# A helical minibinder against a Pseudomonas HEPN domain

The binder covered a helical surface of a RiboL-PSP-HEPN domain-containing protein from Pseudomonas, where a long strip of hydrophobic side chains is bordered by charged and polar ones. All structures and outcomes here were computed, and none was measured at the bench.

Target sequence: MDAHRDVDFAISSYLTQHILILLSAEVQQEIYKIAEERSEAISDDSIKAFMSSTTKQLIRSVGKKDLAKYLAYFGGSIKDRFNEALGDRSITIYNSALDKRHEIAHKGTSNATFSELAEIIQCADEVLLALANAVKRIEVAEGTG

Starting binder sequence: NNHRLFLSKKFIQELKSEIKDFLEKIREMIEKAPDDEELRKELKEIRDEAEDFLSFLEEMEEKIDKQ

A model of the two together, with the target as the first chain:
Amino acid sequence: MDAHRDVDFAISSYLTQHILILLSAEVQQEIYKIAEERSEAISDDSIKAFMSSTTKQLIRSVGKKDLAKYLAYFGGSIKDRFNEALGDRSITIYNSALDKRHEIAHKGTSNATFSELAEIIQCADEVLLALANAVKRIEVAEGTG
Amino acid sequence: NNHRLFLSKKFIQELKSEIKDFLEKIREMIEKAPDDEELRKELKEIRDEAEDFLSFLEEMEEKIDKQ
């Protein structure tokens, strides 16, 4: 059998899986950063503290639907802005990265090519941009108190 | 237009470092491979794909630097 091929595929597969794990962590870190930067812009200390203290509890999973659910707490229009910014291709590719990450955790391996990783990175950045633009639309009645 | 790219430069640089280390290993394997044409061909295909990915990462880093 092709023992040399098995070794070569294992080496490549290890790196692509490692990159998926690194990307997942980076995306989650950037999501929390986007939410925290929005909360830091809030002048009301009580509202700021509420948003900051609930972010990680409300965003435990980072699929497209999970992010939309988080945004919906601030209003249906905020969620709609996020959804409108993303095409079906971007959503599908972004969610596939989460499926591949899940496969690594449960099956110990997942298939990903370098070309697929490049697409995933691009789509992840698009989701982050859409999220950042949506949180800017969150309105807080400040100074009326 | 405020943030064209949200993934950090540091993250991109980390990936580039991993790919460059991987490419060094693959190139060494190609050079020192025994007489196994099939294995050598497959290693070259992996090398080419990794090099394309490295080019992609370099393009992303340039975009970050120009923002």

The 67-residue binder had an N-terminal loop followed by two helices. The loop lay near target Glu26, Asp125 and Leu128. The first helix ran along target Leu23, Leu22, Leu15 and Ile11, and the second returned from target His4 and Arg5 across Phe114 and Ile121. Each candidate was made from the best design so far and compared with it.

## The helix flanks and the N-terminal loop

Under E14D, predicted binding to the target was essentially unaffected. Glu14, in the binder's first helix, had rested against target Leu22, whereas the shorter aspartate made no lasting contact. Binder Leu7 and Glu38 also lost interactions, apparently at little cost. The starting design was kept.

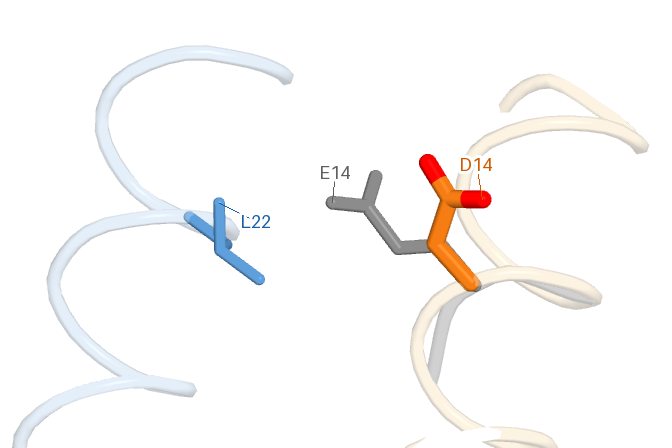
E14D beside target Leu22, with the old side chain in gray, the new one in orange and target residues in blue. Throughout, dashed lines are the polar contacts of just the one model drawn; only those that persist from model to model count as bonds in the text.

Modelled binding after L5I and K63R was better than that of the best design so far. Binder residue 5, in the loop, lay against target Asp125 as either leucine or isoleucine, and residue 63, in the second helix, had no stable partner before or after. The contacts did not explain the gain, and neither swap can be credited alone. Both were carried forward.

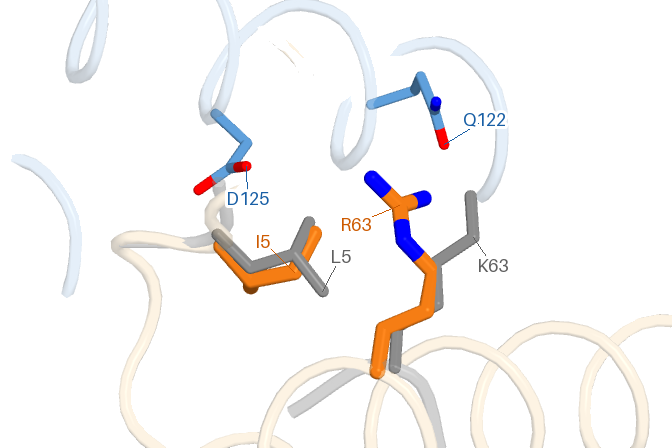
L5I and K63R, shown with target Gln122 and Asp125.

Per the model, E49L probably left recognition of the target intact. This second-helix position leaned on target Phe114 with either side chain. Binder Glu18 gained contact with target His18, while binder Phe22 lost touch with Phe114. Extra hydrophobicity here seemed to buy nothing, and the swap was dropped.

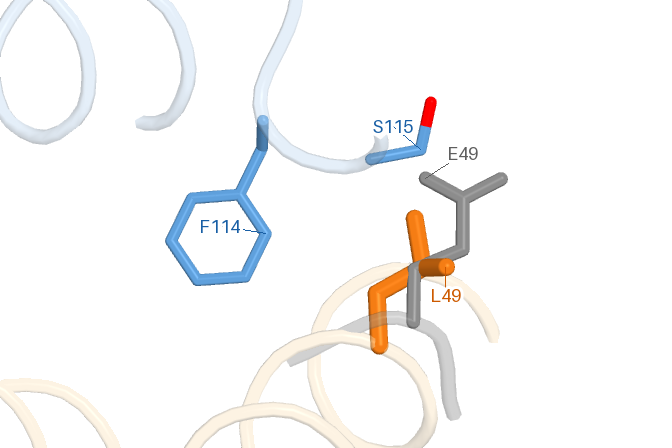
E49L next to target Phe114 and Ser115.

L7K was expected to weaken the complex greatly. Binder Leu7 had nestled against target Asp125 and Leu128, with a backbone hydrogen bond to Asp125. The lysine instead formed a salt bridge with target Glu37, and neighbouring binder Phe6 left target Ile34, Leu129 and Ala132 for other partners. The charge probably drew the loop out of its seat, a loss the new salt bridge could not repay.

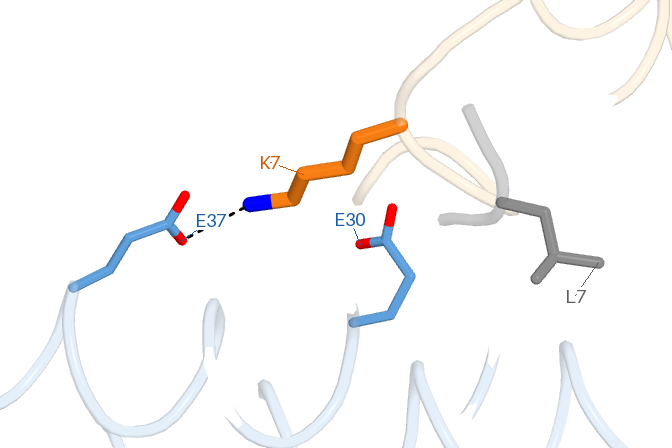
L7K with target Glu30 and Glu37, the old binder superimposed on the new pose.

## Along the hydrophobic strip

For predicted binding, M29E with M60L was inconsequential. Binder Met29, in the first helix, had only grazed target Asp8 and Ile11, and glutamate there held no contact. In the second helix, Leu60 reached target Ile121 less well than methionine had. Both methionines looked peripheral, and the pair of swaps was not kept.

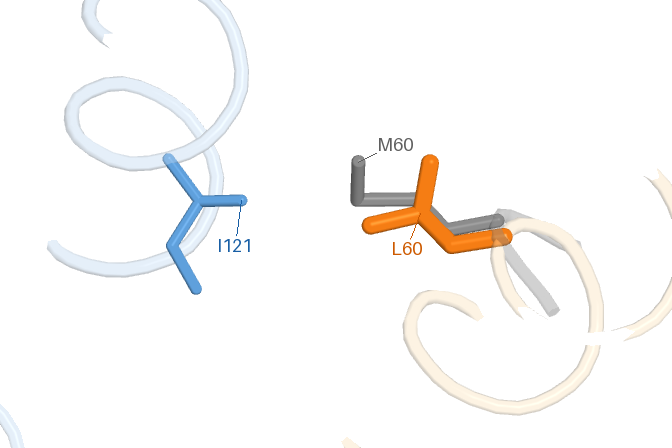
M60L beside target Ile121.

The E18W variant came out level in predicted affinity. Glu18, in the binder's first helix, had just brushed target Leu15 and His18, and tryptophan settled against both. Covering more of this edge brought no clear advantage, so the glutamate stayed.

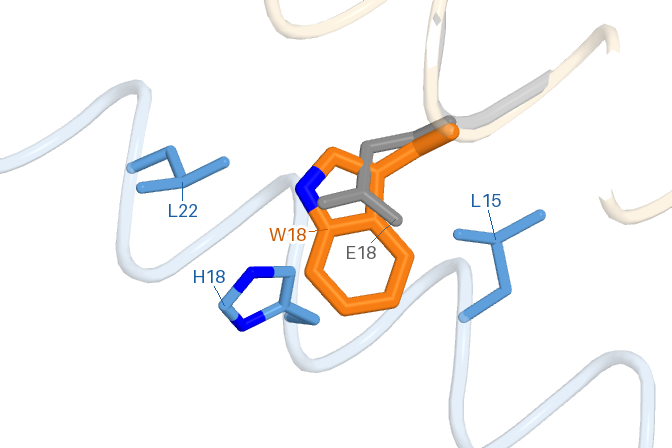
E18W with target Leu15, His18 and Leu22.

Under F6I and F22V together, computed binding was about the same. In the binder's loop, Ile6 retained target Leu128, Leu129 and the backbone hydrogen bond to Asp125, but exchanged Ile34 and Ala132 for Glu30. In the first helix, Phe22 had spanned target Ile11, Ser12, Leu15 and Phe114, while valine reached only Leu15. The result could have meant two harmless swaps or two that cancelled, and the candidate was set aside.

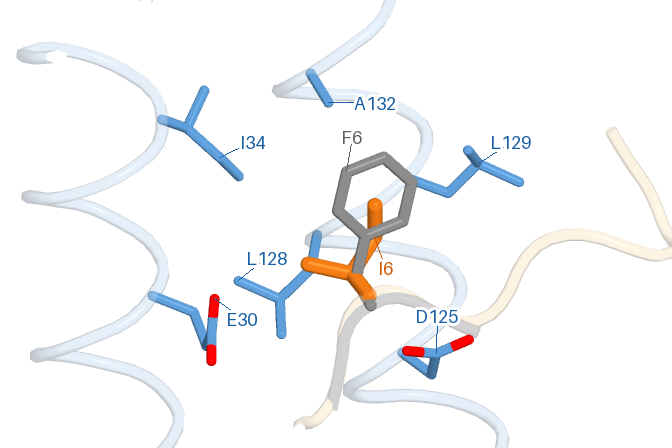
F6I among target Glu30, Ile34, Asp125, Leu128, Leu129 and Ala132.

Predicted binding after I19V and F53W was far worse than that of the best design so far. Shortening binder Ile19, in the first helix, removed its contact with target Phe114. Binder Phe53, in the second, had sat among target Ile19, Phe114, Leu117, Ala118 and Ile121. Tryptophan lost Ala118 and added a hydrogen bond to the Phe114 backbone. Farther off, binder Ser8 lost its hydrogen bonds to target Glu26. The larger ring may have displaced the binder, though this candidate could not separate the swaps.

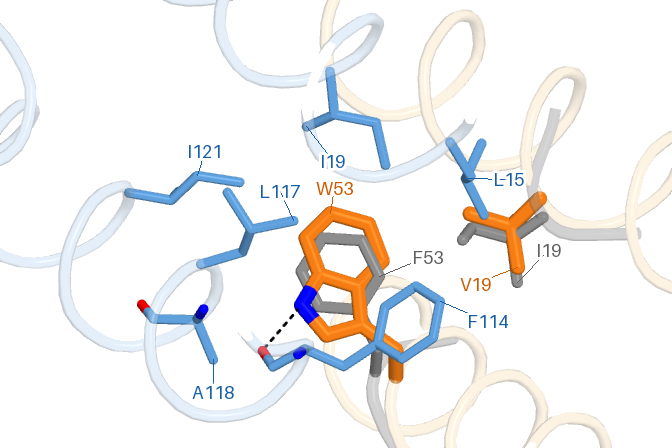
F53W and I19V with target Leu15, Ile19, Phe114, Leu117, Ala118 and Ile121.

According to the model, F53M probably impaired recognition of the target. Methionine still met target Phe114, Leu117 and Ala118, but no longer the target's Ile19 or Ile121. New contacts from binder Glu18, Met29 and Asp36 did not compensate. Hydrophobicity alone seemed insufficient here, perhaps because a flat, rigid ring bridges the target's helices better than a thin, flexible chain.

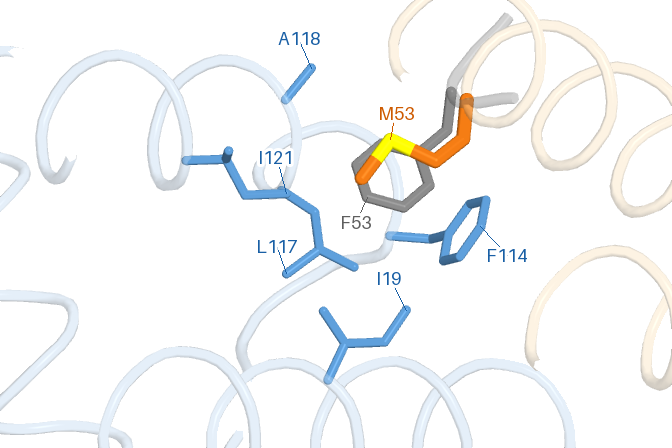
F53M among target Ile19, Phe114, Leu117, Ala118 and Ile121.

F11M with E42H was expected to weaken the complex substantially. Phe11, in the binder's first helix, had covered target Leu22, Leu23 and Glu26. Methionine gave up Leu22, as did binder Glu14. Position 42, in the second helix, skimmed target Arg5 before and after. The lost ring was the likelier cause, although removing a negative charge near that arginine could have contributed.

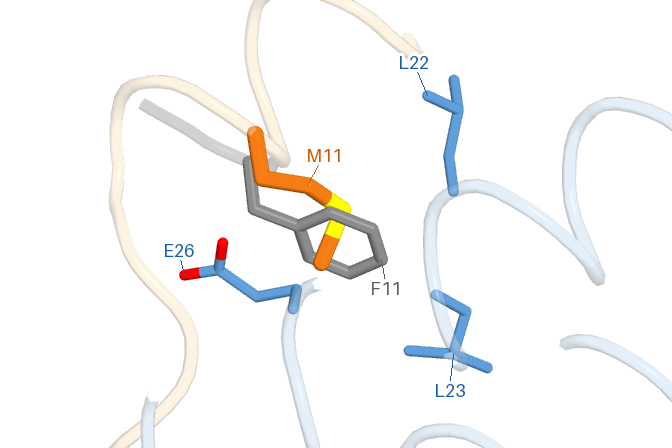
F11M against target Leu22, Leu23 and Glu26.

## The two ends of the interface

For modelled binding, E14S with L39F made little difference. Serine at binder position 14 let go of target Leu22, as aspartate had, again suggesting a dispensable contact. In the second helix, Phe39 kept the leucine's contacts with target His4 and Arg5 and added Asp8. Neither swap was retained.

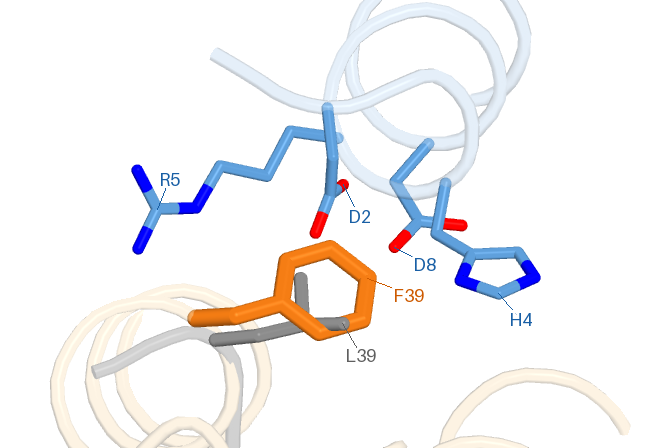
L39F near target Asp2, His4, Arg5 and Asp8.

The variant carrying L7Q and L39Q showed a loss of predicted affinity. Binder Gln7 abandoned target Asp125 and Leu128 and hovered by Glu30 and Lys33, while binder Phe6 lost its backbone hydrogen bond to Asp125. At the other end, Gln39 kept target His4 but lost Arg5. Either swap could have mattered, but the loop had now shifted with both lysine and glutamine, suggesting that position 7 needed a nonpolar side chain.

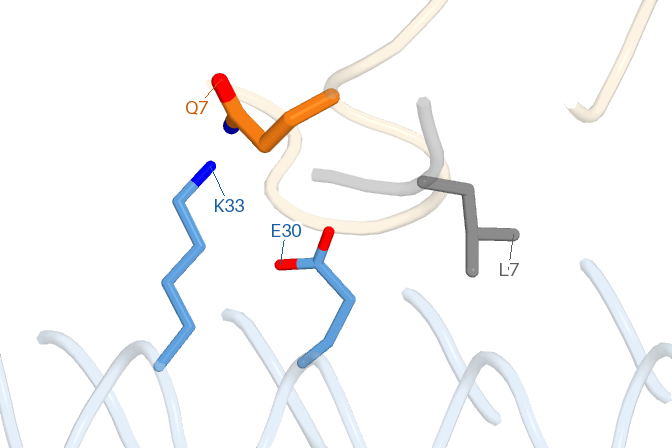
L7Q with target Glu30 and Lys33, the old binder overlaid on the new pose.

Under F6I alone, predicted binding was better. As before, binder Ile6 lay against target Glu30, Leu128 and Leu129 and kept its backbone hydrogen bond to Asp125. Binder Glu18 and Ile46 picked up target His18 and Asp8 respectively, although binder Glu42 came near the like charge of Asp8. The compact, branched side chain may have let the whole binder settle better. The comparison also implied that F22V had cancelled this benefit earlier. F6I was carried forward with L5I and K63R.

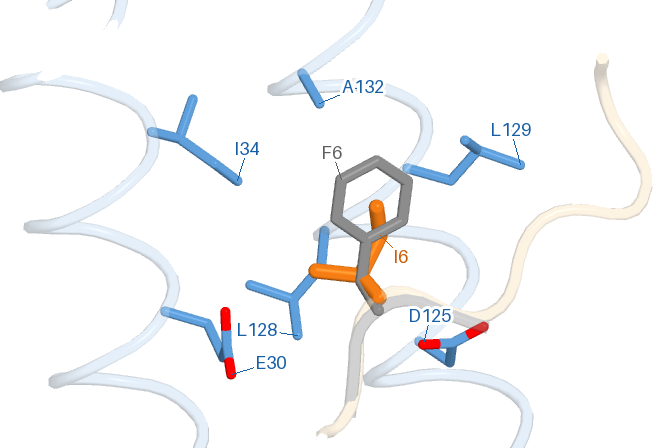
F6I surrounded by target Glu30, Ile34, Asp125, Leu128, Leu129 and Ala132.

## Around target Phe114 and Glu26

Computed binding after I19V was on par with that of the best design so far. Binder Ile19 had pressed on target Leu15 and Phe114, whereas valine only grazed the target's Leu15 and Ile19. Binder Ser8 lost its backbone hydrogen bond to target Glu26 but kept the side-chain one. This tolerance pointed to F53W as the main problem in the earlier pair, although the background now included F6I. The isoleucine stayed.

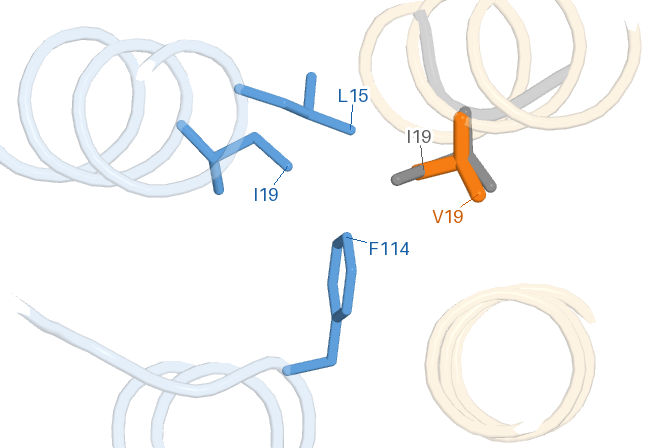
I19V beside target Leu15, Ile19 and Phe114.

Per the model, S8D with E49V probably impaired recognition. Ser8, in the binder's loop, had hydrogen-bonded to target Glu26 through both backbone and side chain. Aspartate lost those bonds and put a negative charge beside target Glu26 and Glu30. Binder Val49 touched target Phe114 and Ser115, while binder Phe22 and Phe53 each lost some packing. Since position 49 had tolerated leucine, repulsion at position 8 was the more plausible explanation, though it was not isolated.

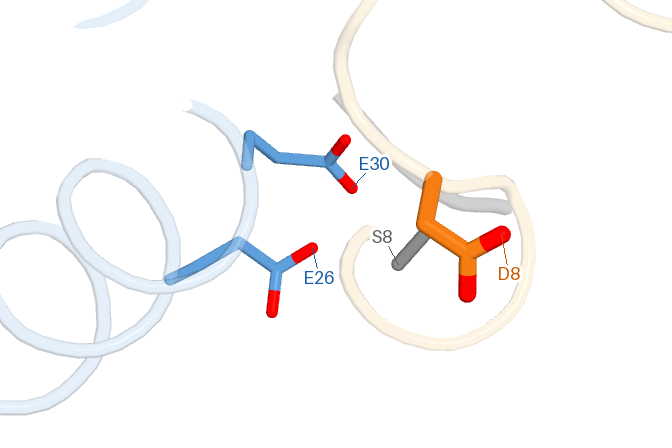
S8D near target Glu26 and Glu30.

F11H with I46N was expected to leave the complex much weaker. Binder His11 kept target Leu22 and hydrogen-bonded to Glu26, but lost Leu23. In the second helix, Asn46 replaced packing against target Asp8 with a hydrogen bond. The loop rearranged too: binder Arg4 gained a salt bridge to target Glu30, while binder Leu7 lost its backbone bond to target Asp125. The new polar interactions apparently could not make up for the lost packing, whichever swap was chiefly responsible.

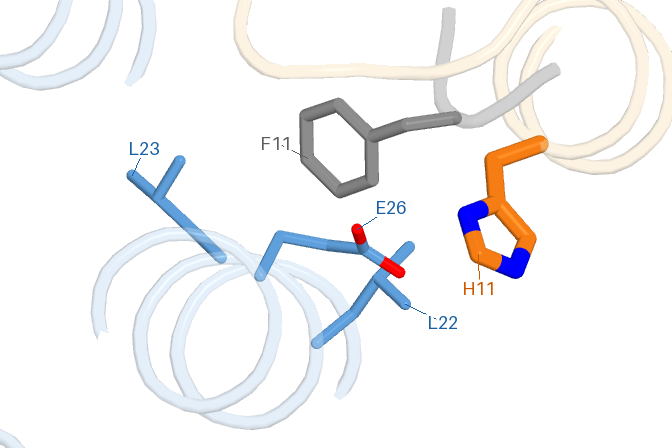
F11H with target Leu22, Leu23 and Glu26.

For predicted binding, S8Y with D36L was very harmful. Binder Tyr8 lay against target Glu30 and Lys33, forfeiting the serine's hydrogen bonds to Glu26. In the loop between the binder's helices, Leu36 lost the aspartate's hydrogen bond to target His4. Tyrosine was probably too bulky to sit where serine had, but with polar anchors gone at both ends, the blame could not be divided.

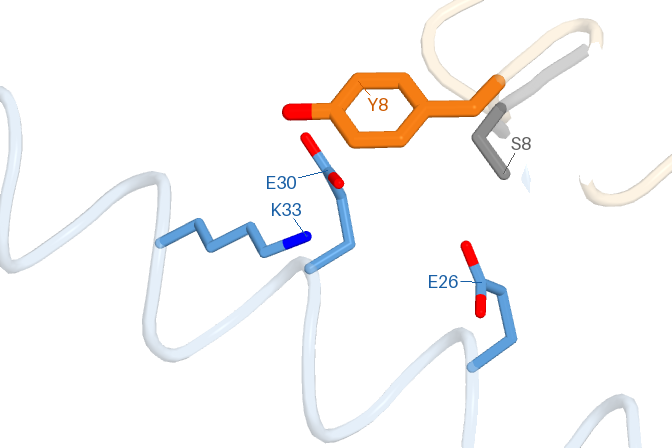
S8Y beside target Glu26, Glu30 and Lys33.

The variant with E38Y and F53K showed a large loss of predicted affinity. In the second helix, Tyr38 reached target His4, where glutamate had lacked a stable partner. Binder Lys53 lay along target Phe114, Ser115 and Ala118, giving up the target's Ile19, Leu117 and Ile121, and binder Ser8 again lost its bonds to target Glu26. Burying a charge is costly, which made lysine the likelier cause, although neither swap was tried alone.

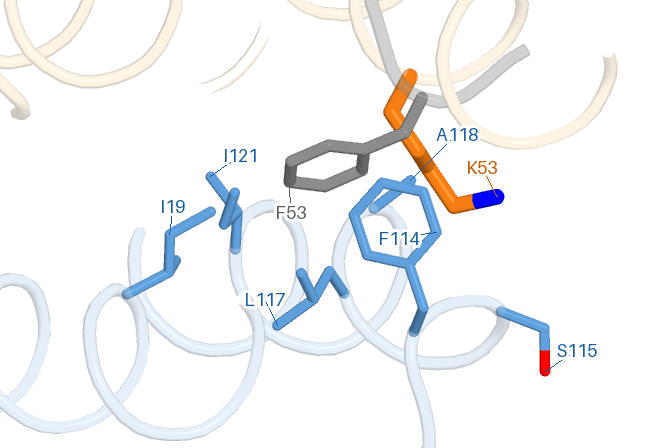
F53K among target Ile19, Phe114, Ser115, Leu117, Ala118 and Ile121.

## The whole interface

The best design overall carried L5I, F6I and K63R. It was predicted to bind far better than the start, with a confidently modelled interface.

Final binder sequence: NNHRIILSKKFIQELKSEIKDFLEKIREMIEKAPDDEELRKELKEIRDEAEDFLSFLEEMEERIDKQ

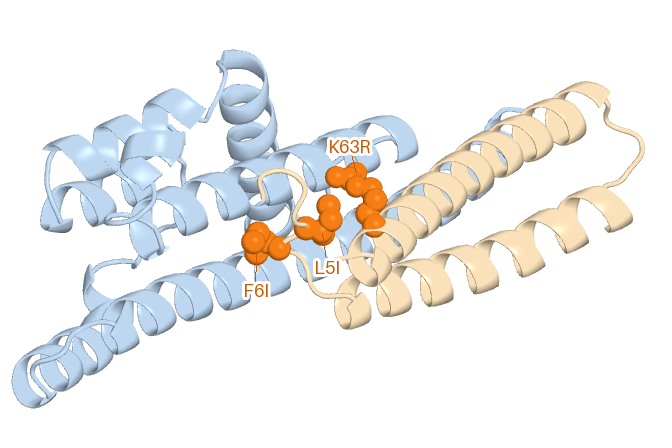
The final complex, with the target in pale blue, the binder in pale orange and the side chains changed by L5I, F6I and K63R as orange spheres.

The predictions favored phenylalanines along the target's hydrophobic strip: binder Phe53 between target Ile19, Phe114 and Ile121, binder Phe11 over target Leu22 and Leu23, and probably binder Phe22 across target Ile11 and Leu15. Only position 53 was tested alone, but every candidate that replaced Phe11 or Phe53 fared worse.

In the binder's loop, they favored isoleucine over phenylalanine at position 6 and leucine at 7, both against target Leu128 with their backbones bonded to target Asp125. Position 8 appeared to need a small hydrogen-bond donor such as serine for target Glu26. Binder positions 14, 18, 19, 29, 39, 49 and 60 each tolerated at least one swap without evident gain.

The predictions argued against polar or charged side chains at binder positions 7, 11 and 53, acidic or bulky ones at 8, and a larger ring at 53. Above all, they favored keeping the loop seated and the hydrophobic strip covered over adding contacts at the edges.